# Designing a nanobody against hydroxyisourate hydrolase

Target, hydroxyisourate hydrolase from Pseudomonadota: MPGISVHVVDVSRGLPARGMRVEVTRIEPDGTRRRVGGGEIGDGGLLDDGALGRGDGVIAGLYEVELAVGDWFRAQGVDVGQPAFQESIVYRFGHAVPAEHVHLPIKLSPWGVSVWRGH

Starting nanobody, numbered sequentially like the target: QVQLQESGGGLVQAGGSLRLSCTTSGLTFSNSIASWFRQAPGEEREFVGAIGVSGDFTDYADSVKGRFTISRDNAKNTFYLQMNSLKTEDTAVYYCAALDLDRFYDSSDDWYWGQGTQVTVSS

This is the structural model for those sequences.
């Protein structure tokens, strides 16, 4: 089913970002923010939200994914400071065609992030 | 065609040791995250551990930390699970898995999986 999926890997250590907190919100035209999904990144690096992946609550609009990167690296024992340079990553994207799945592969390190639209 | 094949499973007494191997082909193993999972009958698949592309970093489930060690040999496209101080609770089918970072945005983000190898720990 078409929906939104998020896959996060820590390329500084070459590991899935297992346990990272993620929130997905929709930005309404009036600026109102509505949570549409989220949770933790699972064992394989995929956001553990089956409902979001199946498209529950997904309509055409603007979305943000927010990744709790600083908390996660500190929990991994990586000294990223407080606040970290990348304390959180917010990526805003458009989803114009709800029948098409949006997949977001995300590679990140303490100092950088790469996001693409996947399949 | 990507293939992962486990070997080294078998029957072992509690307190014993066993070494599993996973041979890979058809992917860029030197730029792949390598992981072990396990599944007991009627249970969900459980994360055991992962080793980063260089081999410098590992992550383990709490239940196996200190007893299991993952290693890799990129020249042989192979990674391993050394299991020490085995307990009956470690009885499961063990699966190797790899995520090829060179293919991360070409198609699916799916892990490639082996067929599984049975490990049985008897008391």
């Amino acid at each position: 089913m078409p929906g939104i999926s998020v896959h996060v890997v820590d390329v500084s250590r070459g590991l899935p970002a297992r346990g990272m907190r993620v929130e997905v919100t929709r930005i309404e035209p009036d600026g109102t923010r509505r949570r549409v999904g989220g949770g933790e990144i699972g064992d394989g690096g995929l956001l553990d939200d089956g409902a979001l992946g199946r498209g529950d609550g997904v309509i055409a609009g603007l979305y943000e994914v927010e990744l709790a990167v600083g908390d996660w690296f500190r929990a991994q024992g990586v000294d990223v400071g407080q606040p970290a340079f990348q304390e959180s990553i917010v990526y805003r994207f458009g989803h114009a065609v709800p029948a098409e799945h949006v997949h977001l592969p995300i590679k990140l390190s303490p100092w950088g992030v790469s996001v693409w639209r996947g399949h | 065609q990507v293939q992962l094949q486990e070997s080294g499973g078998g029957l072992v007494q509690a307190g014993g040791s066993l070494r599993l191997s996973c041979t890979t082909s058809g992917l860029t193993f030197s730029n792949s995250i390598a992981s072990w999972f396990r599944q007991a009958p009627g249970e969900e698949r459980e994360f055991v551990g992962a080793i980063g592309v260089s081999g410098d970093f590992t992550d383990y489930a709490d239940s196996v930390k200190g007893r299991f060690t993952i290693s890799r040999d990129n020249a042989k496209n192979t990674f391993y699970l050394q299991m020490n101080s085995l307990k009956t609770e470690d009885t499961a089918v063990y699966y190797c898995a790899a995520l090829d970072l060179d293919r991360f945005y070409d198609s699916s983000d799916d892990w490639y999986w082996g067929q599984g190898t049975q490990v049985t720990v008897s008391s």

All complexes here are computer models, and the binding outcomes drawn from them are predictions, not measurements.

## I51Y and G52D

Does the I51Y, G52D variant gain or lose predicted affinity against the starting design, our current lead? It loses a great deal. In the lead, Ile51 and Gly52 of CDR2 only graze the target around Gly14 and Leu15, with Gly52 also near target Arg13. The variant has no reliable placement on the target. Added bulk or charge may disturb this loop, but neither replacement can be blamed alone.

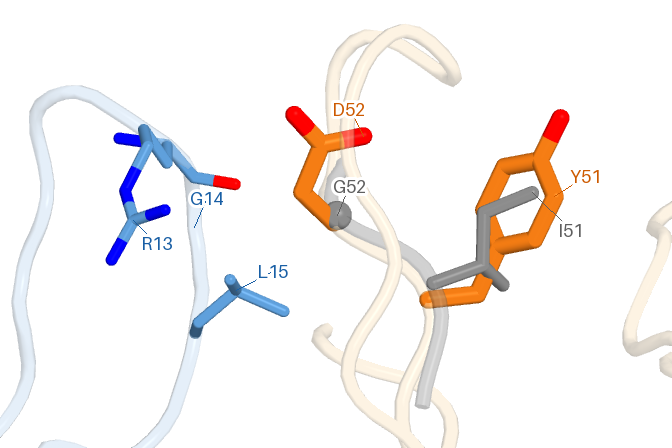
I51Y and G52D near target Arg13, Gly14 and Leu15, with old side chains gray, new ones orange and target residues blue. Only one of the repeated predictions is pictured each time, with dashes for its possible hydrogen bonds; a bond that most other predictions lack is treated as absent in the text.

## F104I and D106G

What do F104I and D106G do to the modelled interaction? They loosen it sharply. Phe104 of CDR3 lies against target His7, Val9, Pro105, Ile106 and Lys107, while Asp106 merely brushes target His119. The variant's position becomes uncertain. Isoleucine may cover that strand surface less well than a flat ring, and glycine may make the loop floppier.

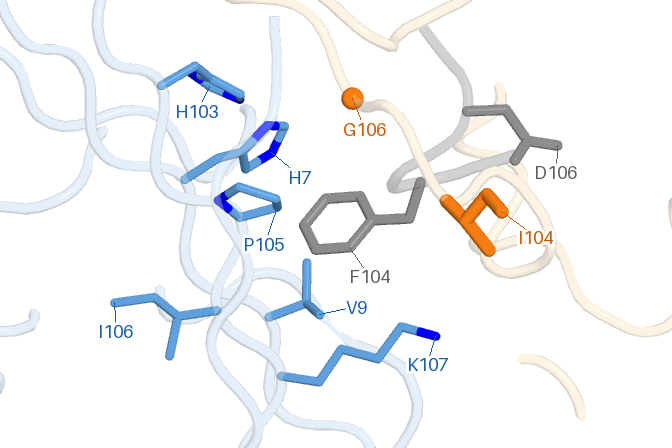
F104I and D106G laid onto the lead's pose, near target His7, Val9, Pro105, Ile106 and Lys107.

## F104E

Would F104E alone make a stronger or weaker predicted binder? Weaker. The ring's broad contact is gone, and no dependable pose takes its place. Although target Lys107 offers an opposite charge, glutamate probably suits the nonpolar surface of target Val9, Pro105 and Ile106 poorly.

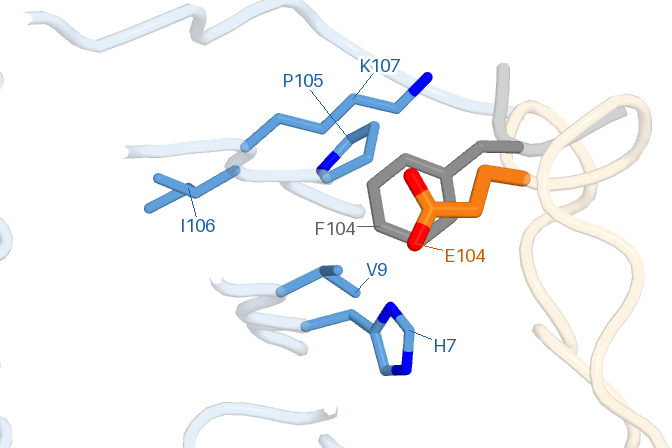
F104E beside target His7, Val9, Pro105, Ile106 and Lys107.

## I33Y, F57D and F104N

Are I33Y, F57D and F104N likely to hurt the interaction? Yes, the prediction is much worse. In the lead, Ile33 of CDR1 rests on target Val9, Gly14, Leu15 and Pro16, and Phe57 of CDR2 leans on target Arg13. Both contacts are altered along with the Phe104 ring, and the variant finds no convincing fit. Aspartate could in principle pair with the arginine, but any such benefit is hidden here.

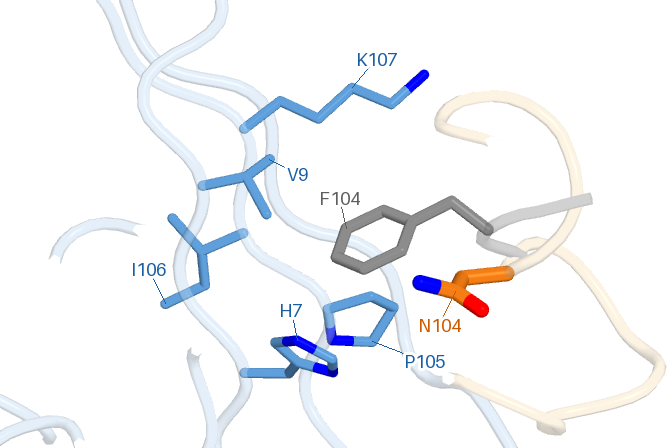
F104N laid onto the lead's pose, near target His7, Val9, Pro105, Ile106 and Lys107.

## I33T, G52Y and F104L

Is the I33T, G52Y, F104L variant a predicted improvement over the current lead? No, it is a large step backward. Threonine offers less nonpolar surface to the target patch under Ile33, tyrosine adds a ring where the binder had no side chain, and leucine lacks the flat face of Phe104. Any of these could explain why the complex cannot be modelled with confidence.

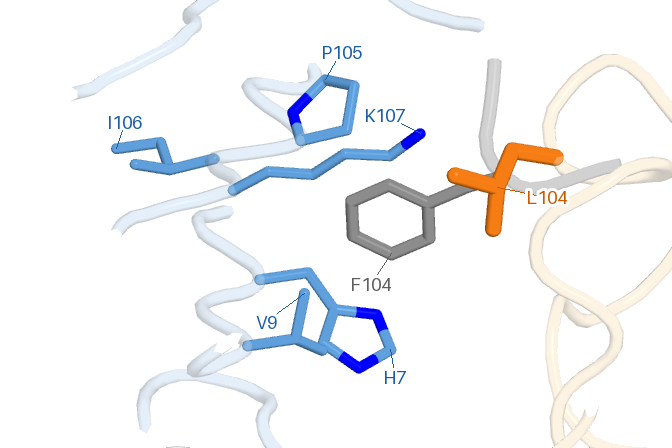
F104L laid onto the lead's pose, near target His7, Val9, Pro105, Ile106 and Lys107.

## F104T and S107K

Is the prediction for F104T with S107K better, worse or a tie? Far worse. The binder's Ser107 has only a glancing contact with target His119, so the loss of Phe104 is the likelier cause, though lysine may contribute. Threonine is small and partly polar, and again no trustworthy pose emerges.

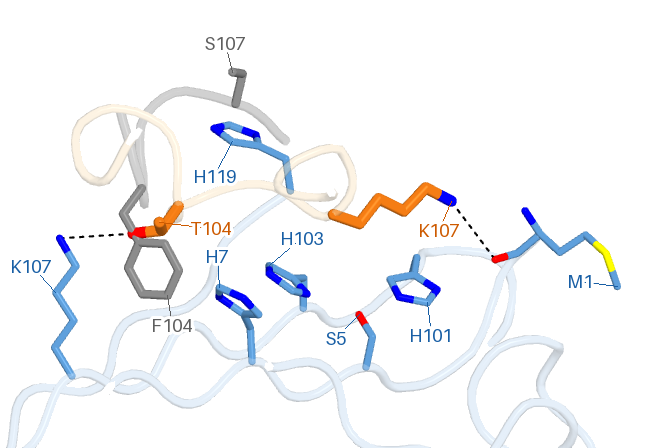
F104T and S107K, with target His7, His103, Lys107 and His119 among the residues drawn.

## D106E

Does the D106E variant gain or lose modelled affinity? It gains. This CDR3 replacement keeps the negative charge and lengthens the side chain by one carbon. Both residues just skim target His119, so the contacts do not explain the gain. The variant becomes the current lead.

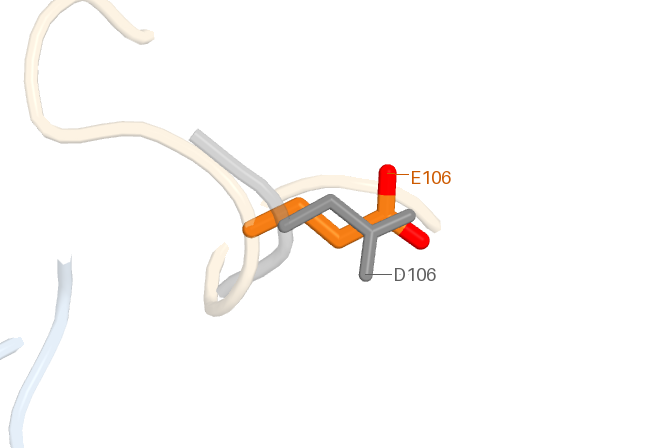
D106E, with no target residue close enough to be drawn.

## F57Y and Y105E

What are F57Y and Y105E predicted to do to the interaction? They tighten it. Tyr57 keeps the ring against target Arg13 and also reaches target Leu15. In CDR3, Tyr105 lies against target Pro105, Lys107, Ser114 and Trp116 and hydrogen-bonds to Ser114. Glu105 gives up the serine but keeps the other contacts and forms a salt bridge with target Lys107.

The wider ring contact and the charge pairing are both plausible sources of the gain. Both replacements are carried forward.

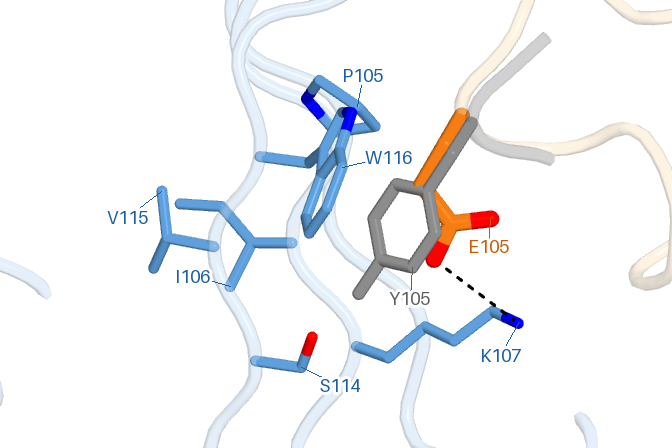
Y105E among target Pro105, Lys107, Ser114 and Trp116.

## V53P, S107D and D110E

Would V53P, S107D and D110E make a stronger or weaker binder in the model? Stronger. In CDR2, Val53 hardly meets target Arg13 and Gly14, whereas Pro53 settles against Gly14, perhaps also stiffening the loop. In CDR3, Asp107 trades serine's faint contact with target His103 for one with His119. Glu110 loses the hydrogen bond from Asp110 to target His7 and has no lasting contact of its own.

A design can therefore improve while losing a hydrogen bond. All three replacements join the current lead, with the credit undivided.

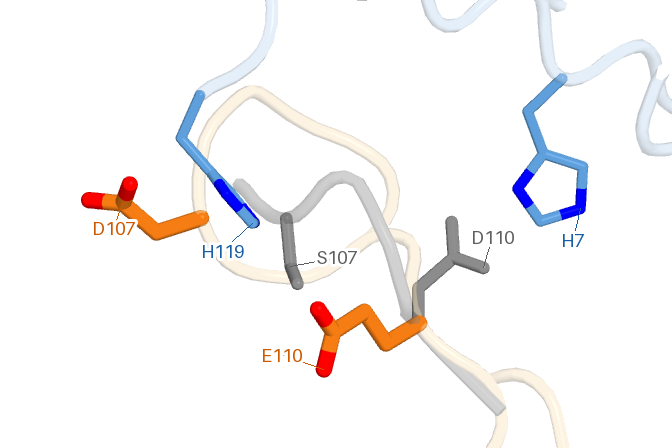
S107D and D110E near target His7 and His119.

## E106D and E110D

Are E106D and E110D, which restore the original aspartates, likely to hurt the interaction? Yes, predicted binding weakens. Asp110 regains its hydrogen bond to target His7, Asp106 bonds backbone to backbone with target His119, and Asp107 adds a backbone hydrogen bond to target His103. However, Ile33 leaves target Val9, and Phe104 leaves target His7 and Ile106. The new polar contacts seem not to repay that lost packing.

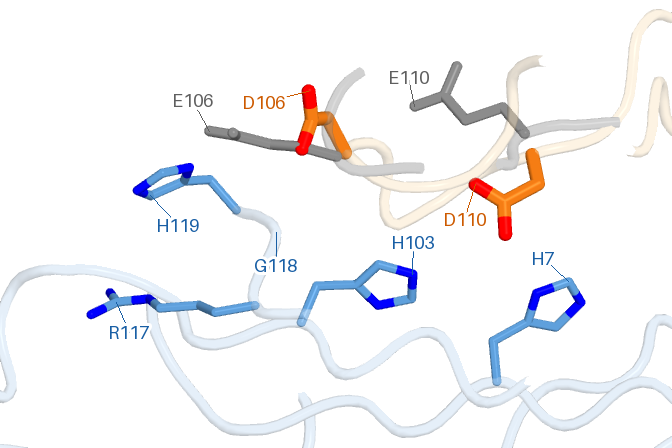
E106D and E110D near target His7, His103 and His119.

## A34L, D107S and S108P

Does the A34L, D107S, S108P variant improve on the current lead in predicted binding? No, it falls far behind. Position 34 in CDR1 has no regular target contact as either alanine or leucine. The light touch at binder position 107 shifts from target His119 to His103, and Pro108 brushes both histidines where Ser108 brushed only His119. Tyr57 also comes away from target Leu15. These modest shifts hardly account for so large a drop.

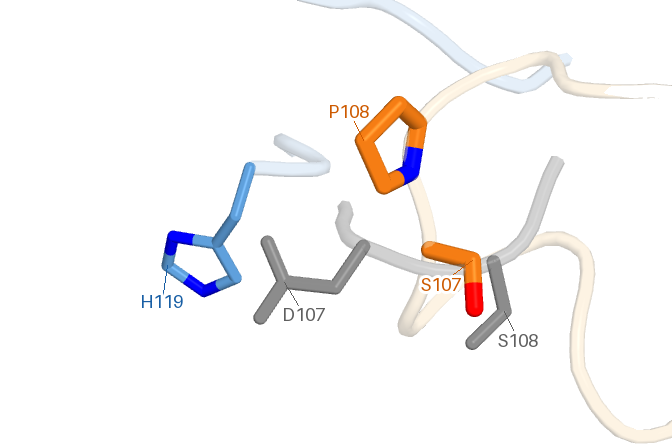
D107S and S108P near target His119, with the earlier binder laid onto the new pose.

## D107S and S108P

Are D107S and S108P by themselves predicted to be better, worse or a tie? Worse than the current lead. The faint contacts with target His119 give way to firmer ones with target His103, a backbone hydrogen bond from Ser107 and packing from Pro108. Yet Tyr57 again loses target Leu15, hinting that the binder shifts as a whole. The drop is smaller than before, so A34L appears to add a cost in this combination.

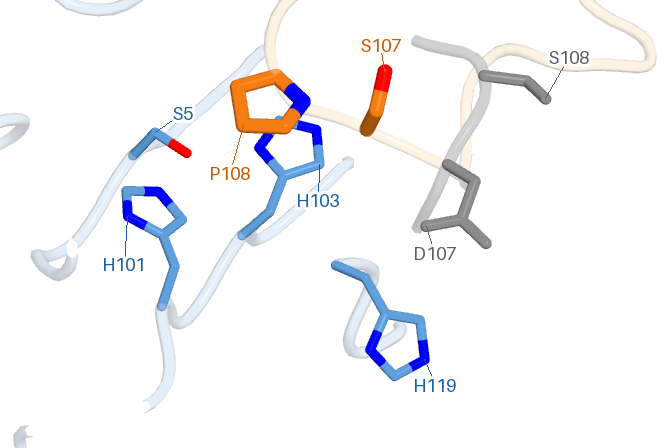
D107S and S108P near target His103 and His119, with the earlier binder laid onto the new pose.

## I51M and T58K

Does the I51M, T58K variant gain or lose computed affinity? It loses. Both CDR2 positions stay marginal, with Met51 grazing target Gly14 and Leu15 and Lys58 grazing Leu15, as their predecessors did. The visible change lies elsewhere, where Ile33 no longer rests on target Val9. The replacements may act indirectly, by changing how the loops sit.

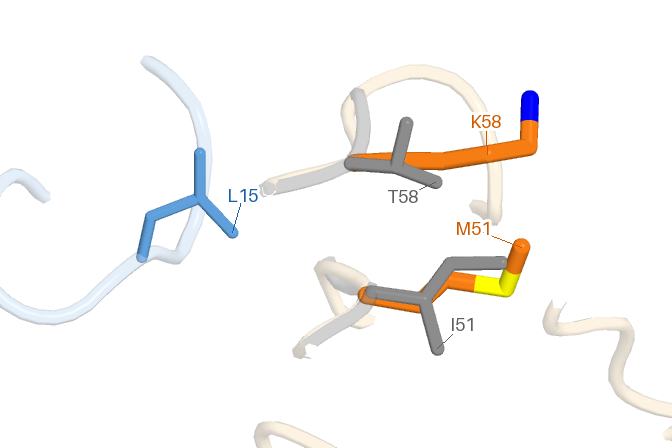
I51M and T58K beside target Leu15.

## L99F and F104L

What do L99F and F104L, both in CDR3, do to the predicted interaction? They loosen it. Phe99 extends the contact of Leu99 from target His7 to Val9, and Asp109 gains packing on His7. But of the Phe104 footprint, Leu104 keeps only target Lys107. The binder's Ile33, Tyr57 and Glu105 also lose target Val9, Leu15 and Trp116, respectively. A ring at 99 apparently cannot stand in for the one at 104.

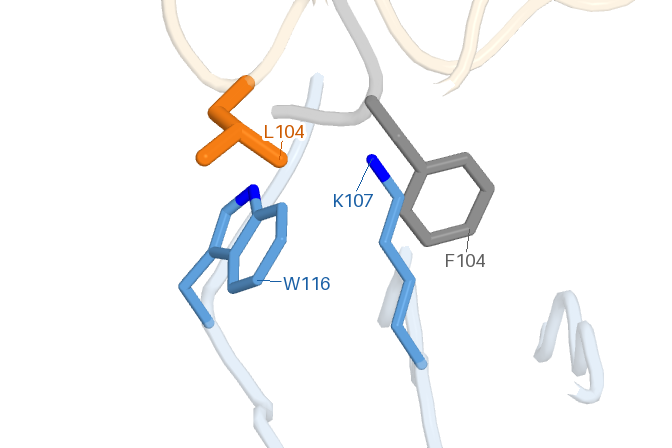
F104L near target Lys107 and Trp116, with the earlier binder laid onto the new pose.

## A34L, E105G and D107S

Would A34L, E105G and D107S make a stronger or weaker predicted binder? Neither, it is comparable. In the current lead, Glu105 rests on target Trp116, and its earlier salt bridge is no longer seen. Gly105 instead forms a backbone hydrogen bond with target His119, while Phe104 picks up Trp116 and Ser108 meets target His103. Leu101 loses its backbone hydrogen bond to target Lys107.

Leu34 stays out of contact, and Ser107 only skims target His103 and His119. Gains and losses may cancel, and A34L is evidently not always costly. The current lead stays.

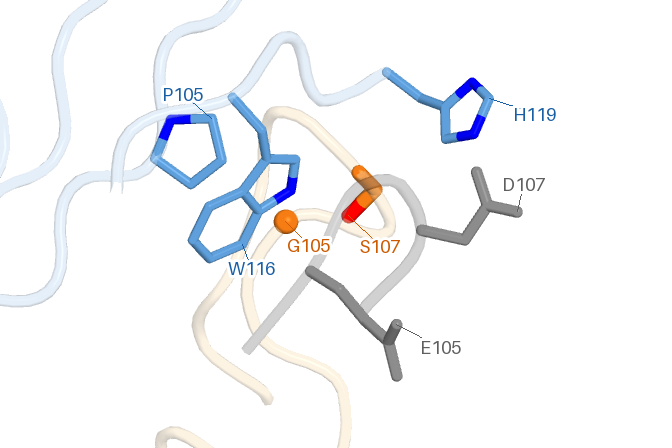
E105G and D107S near target Pro105, Trp116 and His119.

## I51Y, F104V and E110N

Are I51Y, F104V and E110N likely to hurt modelled binding? Yes, severely. Glu110 has no stable target contact to lose, and Ile51 has only slight ones, though tyrosine may crowd CDR2. Valine is probably too short to span the target surface from His7 to Lys107 as Phe104 does. The variant has no well-defined pose to separate these possibilities.

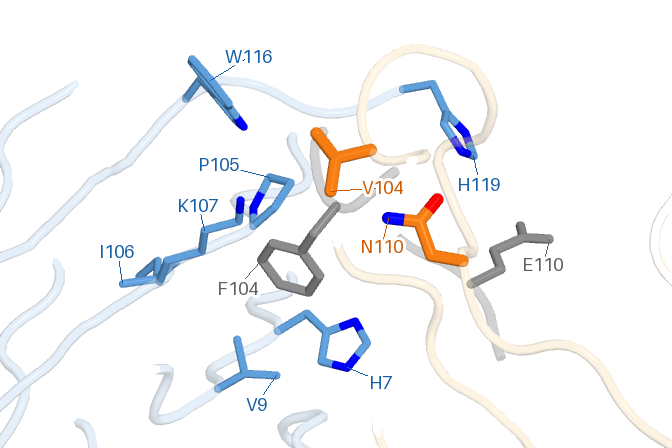
F104V and E110N laid onto the lead's pose, near target His7, Val9, Lys107 and Trp116.

## E106Q

Is E106Q a predicted improvement over the current lead? No, it is on par. Glutamine keeps the length of glutamate without its charge. The slight contact with target His119 disappears, while Asp109 gains packing against target His7 and His103. Since aspartate fares worse than glutamate here, length may matter more than charge. Glu106 is retained.

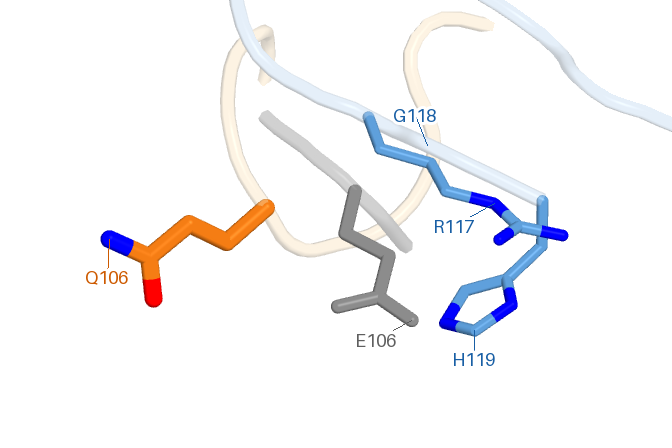
E106Q near target Arg117, Gly118 and His119.

## Y57F, L99V and L101F

Do Y57F, L99V and L101F come out better, worse or tied in the prediction? Much worse. In the current lead, Tyr57 covers target Arg13 and Leu15, Leu99 rests on target His7, and the Leu101 backbone bonds to target Lys107. The variant cannot be placed with any certainty. Valine may fall short of the histidine, or a ring at 101 may distort CDR3. Phe57 is tolerated in the starting design, so it seems unlikely to be the whole cause.

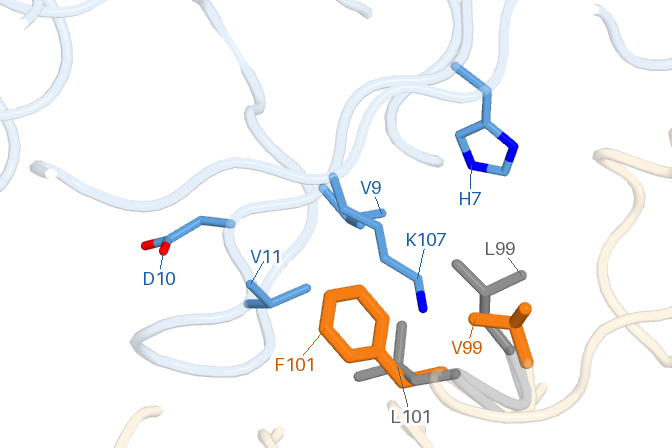
L99V and L101F laid onto the lead's pose, near target His7, Val9 and Lys107.

## What this target wants from a binder

The best design overall: QVQLQESGGGLVQAGGSLRLSCTTSGLTFSNSIASWFRQAPGEEREFVGAIGPSGDYTDYADSVKGRFTISRDNAKNTFYLQMNSLKTEDTAVYYCAALDLDRFEEDSDEWYWGQGTQVTVSS

It carries V53P, F57Y, Y105E, D106E, S107D and D110E. Its predicted binding is far better than that of the starting design, and its interface is modelled with confidence.

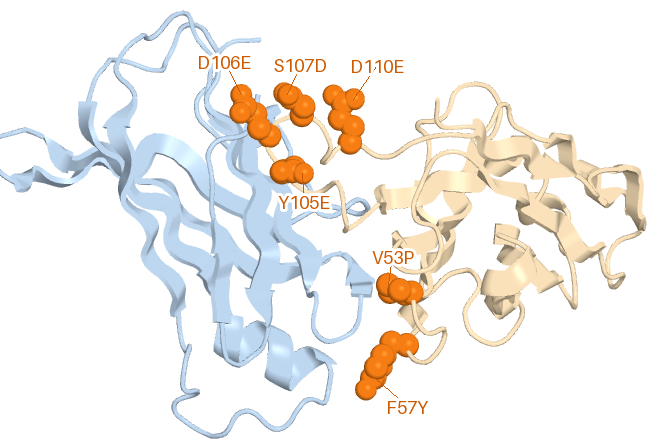
The whole final complex, with the target pale blue, the binder pale orange and side chains that differ from the start as orange spheres.

Above all, the predictions favor phenylalanine at binder position 104, spread across target His7, Val9, Pro105, Ile106 and Lys107. Every variant that replaces it fares worse, although only glutamate is tried alone and no other aromatic residue is tried. Nearby, Leu99 covers target His7, the Leu101 backbone bonds to target Lys107, and Glu105 rests on target Trp116.

Along target Arg13 to Pro16, the favored design presents nonpolar and aromatic surfaces through Ile33, Pro53 and Tyr57. Its Asp59 lies against target Leu15 and forms a salt bridge with target Arg18. Framework Phe47 meets target Arg18 and Asp43, while Trp111 packs against target Pro16 and Gly44 and hydrogen-bonds to the latter's backbone. These last three binder residues are never varied, so their importance rests on contacts alone.

At the edge of CDR3, the predictions favor glutamate or glutamine at 106 and accept acidic residues at 107 and 110, despite little direct contact. They argue against combinations that enlarge binder positions 51 or 52, put proline at 108, or gain peripheral hydrogen bonds at the expense of the packing made by Ile33, Tyr57 and Phe104.